# A nanobody against cellular retinoic acid binding protein 2

A methionine on one of its helices marks this site on avian cellular retinoic acid binding protein 2, with a leucine and an isoleucine nearby. All outcomes here are predictions drawn from modeled target–binder complexes, not measurements.

Target: MPNFSGNWKMKSSENFEELLKALGVNVMLRKIAVAAAAKPAVEIRQDGESFYIRTSTPVRTTEIRFRVGEEFEEQTVDGRPCKSLARWESEKKMVCEQRLLRGDGPKTGWAREMSSDGELILTMTADDVVCTRVYIRE

Starting nanobody: QVQLVESGGGLVQPGGRLRLSCAASGFSFRIDFMQWYRQSPGTERELVAAIAVEVGISDYGDSVKGRFTISRDNAKTTVYLEMNSLKPEDTATYYCSAQVQGQQYWGRGTQVTVSS

Folding the sequences together gives this model.
Amino acid sequence: MPNFSGNWKMKSSENFEELLKALGVNVMLRKIAVAAAAKPAVEIRQDGESFYIRTSTPVRTTEIRFRVGEEFEEQTVDGRPCKSLARWESEKKMVCEQRLLRGDGPKTGWAREMSSDGELILTMTADDVVCTRVYIRE
Amino acid sequence: QVQLVESGGGLVQPGGRLRLSCAASGFSFRIDFMQWYRQSPGTERELVAAIAVEVGISDYGDSVKGRFTISRDNAKTTVYLEMNSLKPEDTATYYCSAQVQGQQYWGRGTQVTVSS
Repeated sequence: MPNFSGNWKMKSSENFEELLKALGVNVMLRKIAVAAAAKPAVEIRQDGESFYIRTSTPVRTTEIRFRVGEEFEEQTVDGRPCKSLARWESEKKMVCEQRLLRGDGPKTGWAREMSSDGELILTMTADDVVCTRVYIRE
Repeated sequence: QVQLVESGGGLVQPGGRLRLSCAASGFSFRIDFMQWYRQSPGTERELVAAIAVEVGISDYGDSVKGRFTISRDNAKTTVYLEMNSLKPEDTATYYCSAQVQGQQYWGRGTQVTVSS
């Protein structure tokens, strides 16, 4: 069973601006966000089913703490408060569904998966738009 | 209660300059972005400038690039729009907007008139 713990640097990112567009983020804010998110750093601490994940970009730092199978609060990629529920889809892949606390919007979620090469694959979705980010251990 | 209050508008000759301010108060969470929009009668509202408040990264619409500068104060509760080389086509009501946790908030606007 892979352990996600570690410090991770982003190797690649696909469709991040398209994801923001699907979330209704205006063009100027998308350009700012893409520039600010070019080199995110991620710290993960995993103890069994319990996770701490810290993501740092020049624009913001976010932290989430959760147990797989228990609802927790976080924000969508565009910053809206939501309830999240993570579950194991497989031994190497955790999926998370999100529900907005207020208002309506695209259906959002994420997945974190460990590849056979030991890379961390983050998938973020808004309806049918998928952003894929790949991270490597520092 | 949340408030955005614009000030600094007025009448100025072409080639002149103005500095708009937008003071934010009453927000329980930090402001992620501040934006300036403008609108002339009979036109669509135009996004003019935006800033990520915490880090100061900004962007501009093509029509004002090189002439306008958005900035924020040390407390990150007021943003400014420094407008240089003003043209008659810059005449509009200028609105401040703040984005907090995905919600957008608006000020009442301040009038800028560029005329001989």

Numbering is sequential along each chain, not by an antibody scheme. Mutations are always in the binder, and each variant is compared with the parent sequence, the best design so far.

## The helical patch and nearby loop

What do Phe33 to Tyr in CDR1 and Asp59 to Leu in CDR2 do? They are predicted to diminish binding sharply. In the parent, Phe33 rests on target Leu29, and Asp59 on target Met28 and Ile32. Leucine might seem suited to those nonpolar neighbors, but the variant has no reliable pose, and neither mutation can be singled out.

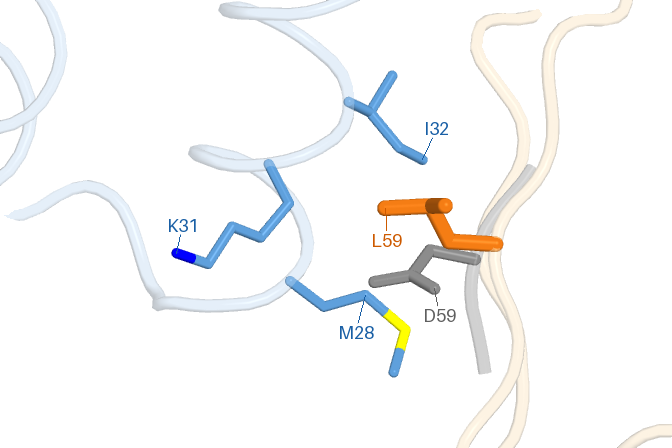
Asp59 to Leu beside Met28, Lys31 and Ile32, with the old side chain gray, the new one orange and target residues blue. Only one of the repeated predictions is pictured each time, with dashes for its possible hydrogen bonds; the text counts only contacts that most of the models share.

How do Val55 to Pro, Ile57 to Arg and Gln99 to Glu fare? This variant scores far below the parent and cannot be placed confidently. Val55 had packed against target Val59, and Ile57 against Ile32 and Ala36, while Gln99 grazed Leu29 and Asp78. Proline may distort CDR2, and the new charges may suit their neighbors poorly.

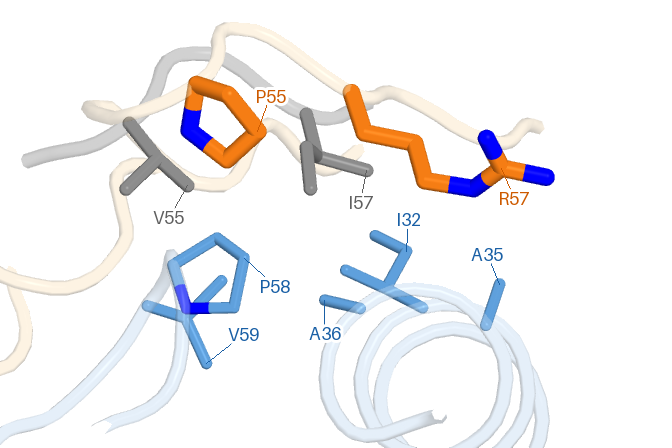
Ile57 to Arg and Val55 to Pro near target Ile32, Ala36 and Val59.

What about Val55 to Ser with Gln99 to Leu? The pair is predicted to boost binding and is carried forward. Ser55 still lies against target Val59, and Leu99 in CDR3 only brushes Leu29. Such similar contacts leave the gain unexplained.

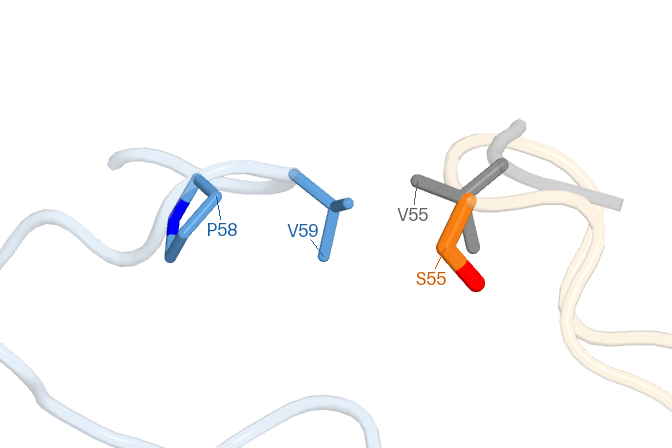
Val55 to Ser beside target Pro58 and Val59.

What follows from Ile51 to Ser with Asp59 to Leu? By the model, binding becomes far less likely, and no dependable pose emerges. Ile51 hardly reached target Ile32, so it may matter more for supporting CDR2. Leu59 has now appeared twice with this result, though never alone.

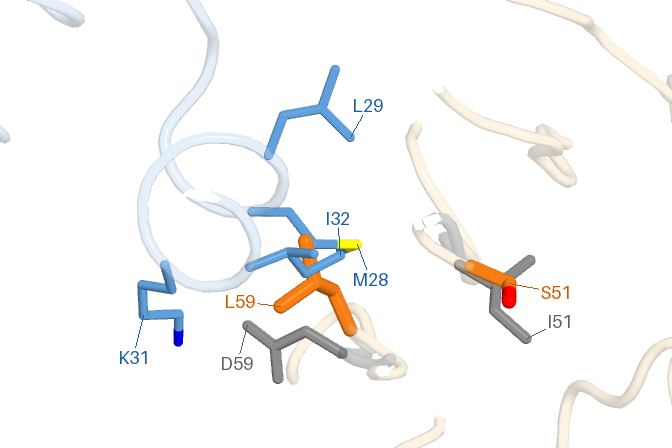
Asp59 to Leu and Ile51 to Ser, overlaid on the parent's pose near target Met28 and Ile32.

## Around the target's Pro58, Val59 and Arg60

How does the complex respond to Glu54 to Leu, Ser58 to Ala and Gln104 to Asn? They are predicted to stabilize it, and this variant becomes the parent. Glu54 only skimmed target Val59, whereas Leu54 packs against Pro58, Val59 and Arg60. Binder Phe33 now reaches Val59, Leu47 meets Asn26, and Ser55 gains a backbone-to-backbone hydrogen bond with Pro58. Binder position 58 still just grazes Ile32 and position 104 has no steady contact, so the leucine's nonpolar packing is the likeliest contributor.

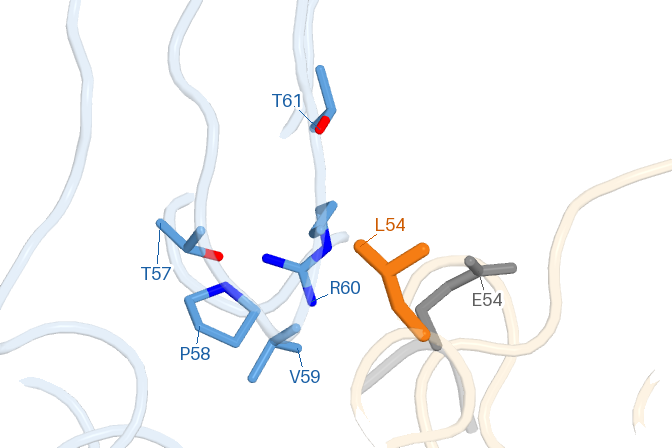
Glu54 to Leu beside target Pro58, Val59 and Arg60.

Where do Asp32 to Gly, Leu54 to Val and Ala58 to Tyr lead? The variant is predicted to bind much more weakly. Glycine gives up Asp32's salt bridge with target Arg60, the shorter Val54 scarcely reaches Pro58, and Ser55 loses its hydrogen bonds there. Tyr58 adds bulk but still only grazes Ile32. The hold on the target loop appears to loosen as a whole.

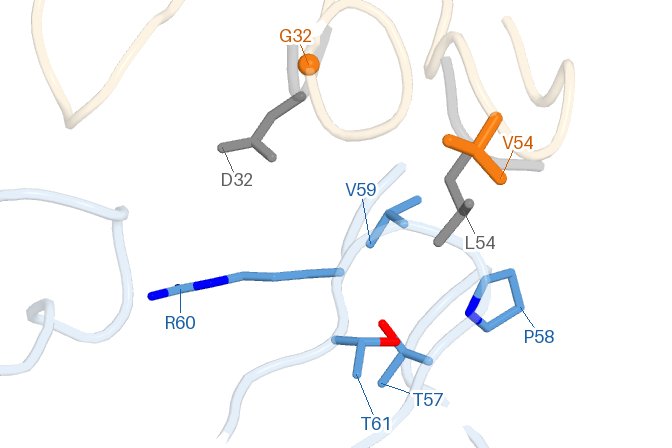
Leu54 to Val and Asp32 to Gly near target Pro58, Val59 and Arg60.

## Facing the target's Met28 and Leu29

What is the effect of Phe33 to Ile, Gln35 to Tyr and Ala50 to Tyr? They are predicted to destabilize the complex severely, leaving no trustworthy pose. Phe33 had spanned target Leu29, Ile32 and Val59, Gln35 had hydrogen-bonded to Asn26, and Ala50 had sat against Met28. Losing the flat ring while adding tyrosines may spoil a close fit.

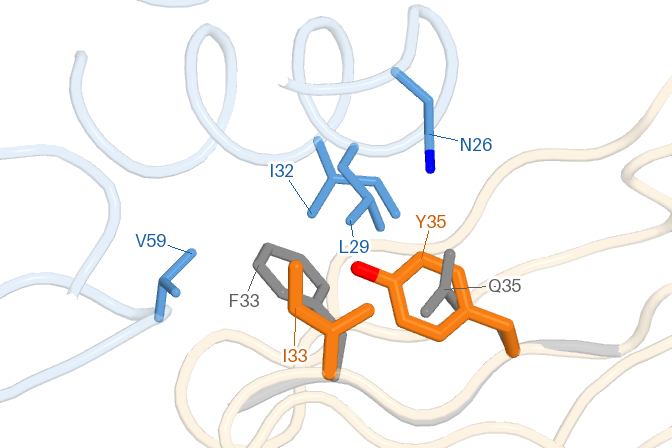
Phe33 to Ile and Gln35 to Tyr, overlaid on the parent's pose near target Asn26, Leu29 and Ile32.

And Ala50 to Leu with Asp59 to Asn? This pair scores far below the parent. Leu50 extends from target Met28 to Leu29 and Ile32, and Asn59 adds a hydrogen bond to Met28's backbone. However, the Asp32–Arg60 salt bridge disappears, as do binder Gln35's contacts with Asn26 and Leu29. Extra bulk may shift the binder, trading established contacts for new ones.

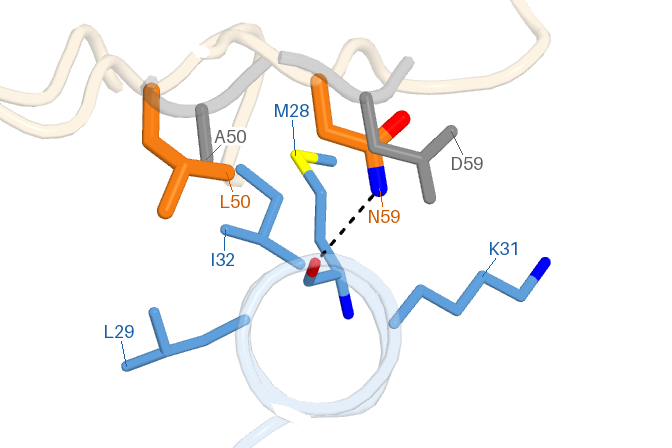
Asp59 to Asn and Ala50 to Leu beside target Met28, Leu29 and Ile32.

## The rim and center of the interface

What comes of Arg30 to Pro in CDR1 and Gln103 to Arg in CDR3? The model finds this variant more likely to bind, and both mutations are kept. Neither position touches the target steadily before or after, so contacts offer no explanation. Proline might stiffen CDR1, but that is conjecture.

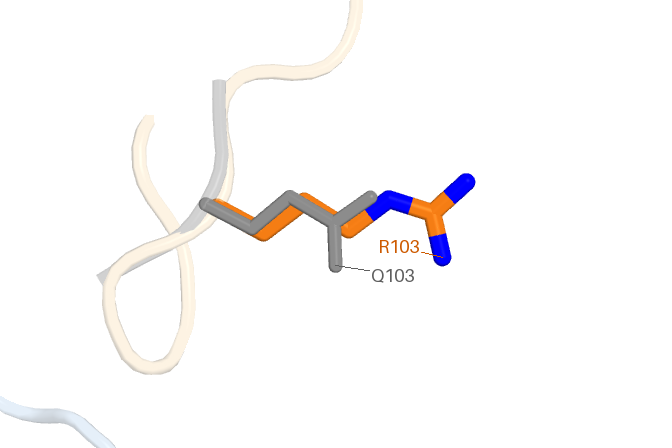
Gln103 to Arg, with no target residue close enough to be drawn.

How do Phe33 to Asp and Asp59 to Glu compare? Predicted binding is far weaker, with no confident placement. Aspartate replaces a ring nestled among target Leu29, Ile32 and Val59, where burying a charge would be costly. Glu59 keeps its charge but lengthens a side chain already against Met28, Lys31 and Ile32.

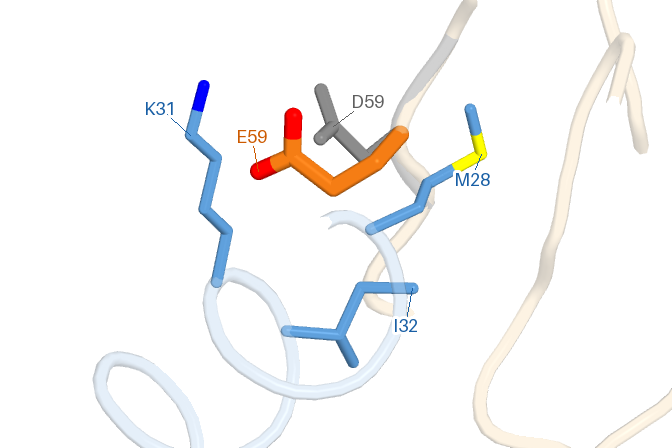
Asp59 to Glu, overlaid on the parent's pose beside target Met28, Lys31 and Ile32.

What happens with Ala50 to Leu, Ile57 to Val and Gly102 to His? The variant scores far lower, and its pose is uncertain. It adds bulk at target Met28, trims the side chain on Ile32, and puts a ring where glycine skirted Asp78, Gly79 and Arg80. Any of these could disturb the fit.

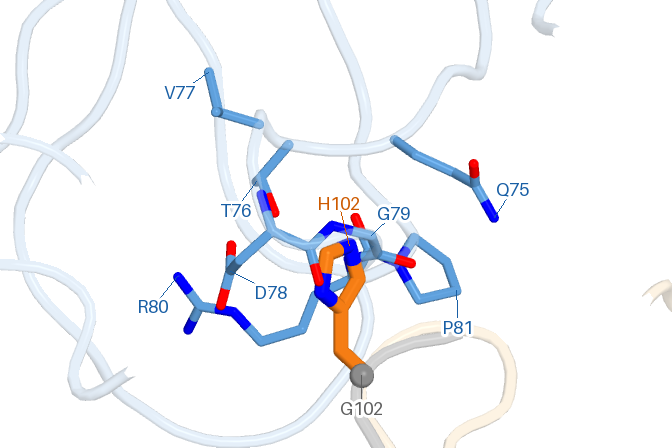
Gly102 to His, overlaid on the parent's pose near target Asp78, Gly79 and Arg80.

## Where CDR1 and CDR2 meet the target loop

What do Phe33 to Trp and Leu54 to Asp bring? They are predicted to diminish binding greatly. Trp33 keeps phenylalanine's partners, but Asp54 loses leucine's packing on target Val59 and Arg60, and Asp32's salt bridge goes too. An acid near Arg60 seems no substitute for nonpolar contact, though tryptophan's bulk may contribute.

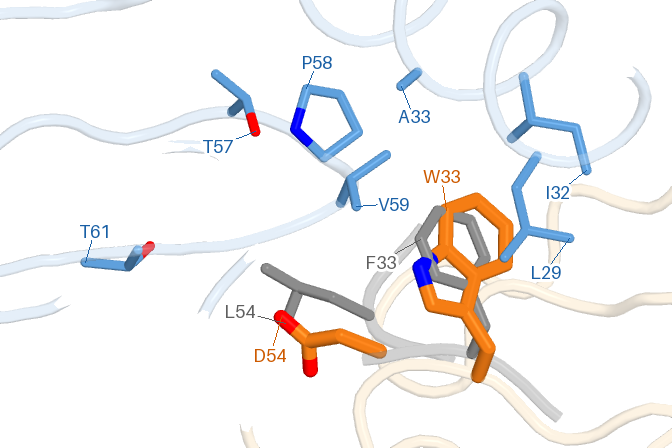
Phe33 to Trp and Leu54 to Asp near target Leu29, Ile32 and Val59.

How about Asp32 to Asn with Leu54 to Tyr? A large destabilization is predicted. Neutral Asn32 retains neither the salt bridge with target Arg60 nor the contact with Val59, and Tyr54 merely brushes Pro58. Charge at one position and shape at the other may both matter.

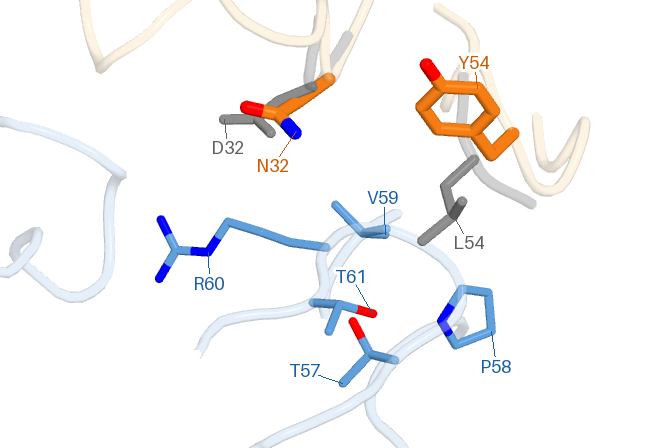
Leu54 to Tyr and Asp32 to Asn near target Pro58, Val59 and Arg60.

Where do Ile51 to Leu and Ser55 to Phe leave the design? It is far less likely to bind, by the model. Phe55 packs against target Thr57, Pro58 and Val59 but forfeits serine's hydrogen bonds to Pro58's backbone, while Leu51 loses a faint contact with Ile32. The broader packing apparently does not compensate.

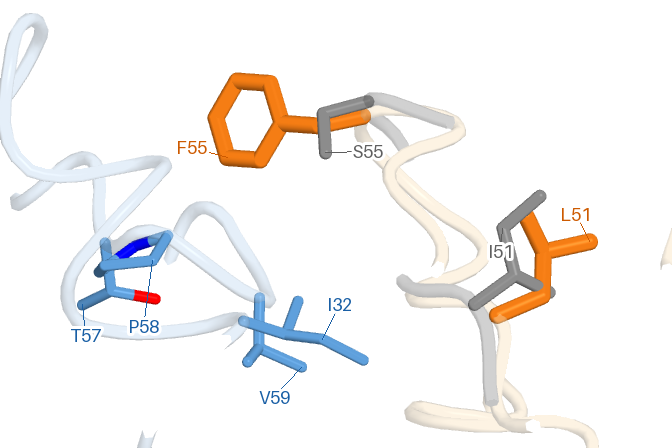
Ser55 to Phe and Ile51 to Leu near target Ile32, Thr57, Pro58 and Val59.

What results from Ala50 to Leu with Ser55 to Asn? This variant is predicted to bind far more weakly. Leu50 again spreads across target Met28, Leu29 and Ile32, and Asn55 keeps only part of serine's bonding to Pro58. Binder Asp59 gains a salt bridge with Lys31, but binder Lys65 approaches that same positive charge. Meanwhile, Asp32 and Leu54 lose Arg60, and Phe33 loses Val59, again suggesting a shifted binder.

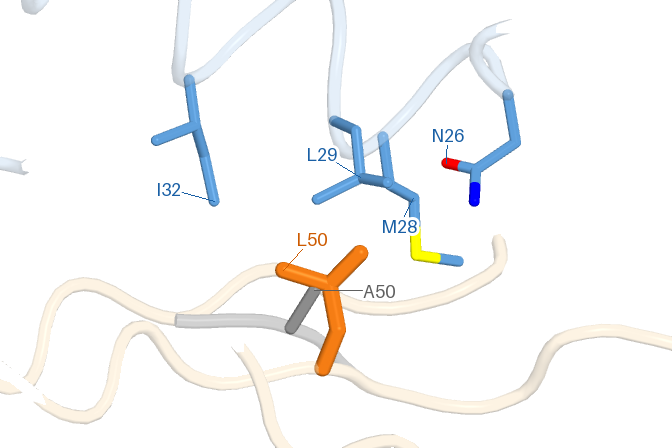
Ala50 to Leu near target Asn26, Met28, Leu29 and Ile32.

## What this target wants

The best design is the variant that introduced Pro30 and Arg103, and it also carries Leu54, Ser55, Ala58, Leu99 and Asn104. It scores far above the start, with a confidently modeled interface.

Final nanobody: QVQLVESGGGLVQPGGRLRLSCAASGFSFPIDFMQWYRQSPGTERELVAAIAVLSGIADYGDSVKGRFTISRDNAKTTVYLEMNSLKPEDTATYYCSALVQGRNYWGRGTQVTVSS

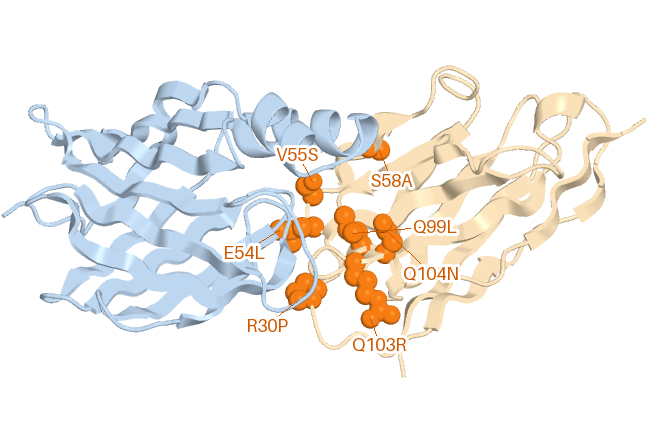
The final complex, with the target pale blue, the binder pale orange and side chains that differ from the start as orange spheres.

Mutations always came in groups, so individual preferences are inferences. On the helical patch, the predictions favor binder Phe33 across Leu29, Ile32 and neighboring Val59, a small Ala50 beside Leu47 at Met28, and nonpolar Ile57 on Ile32. They also favor keeping Asp59 against Met28 and Lys31, and Gln35 hydrogen-bonded to Asn26.

Along the target's Pro58–Arg60 stretch, they favor an acidic Asp32 for the salt bridge, Leu54 for nonpolar packing, and a small Ser55 bonded to Pro58's backbone. Binder Ala52 on Val59 and Gln101 on Pro81 complete the interface.

The predictions argue against enlarging binder positions 50 or 55, replacing Phe33 or Asp59, removing Asp32's charge, or exchanging Leu54 for a shorter, charged or aromatic residue. Above all, they disfavor extra contact on the helix when it costs the hold on Arg60.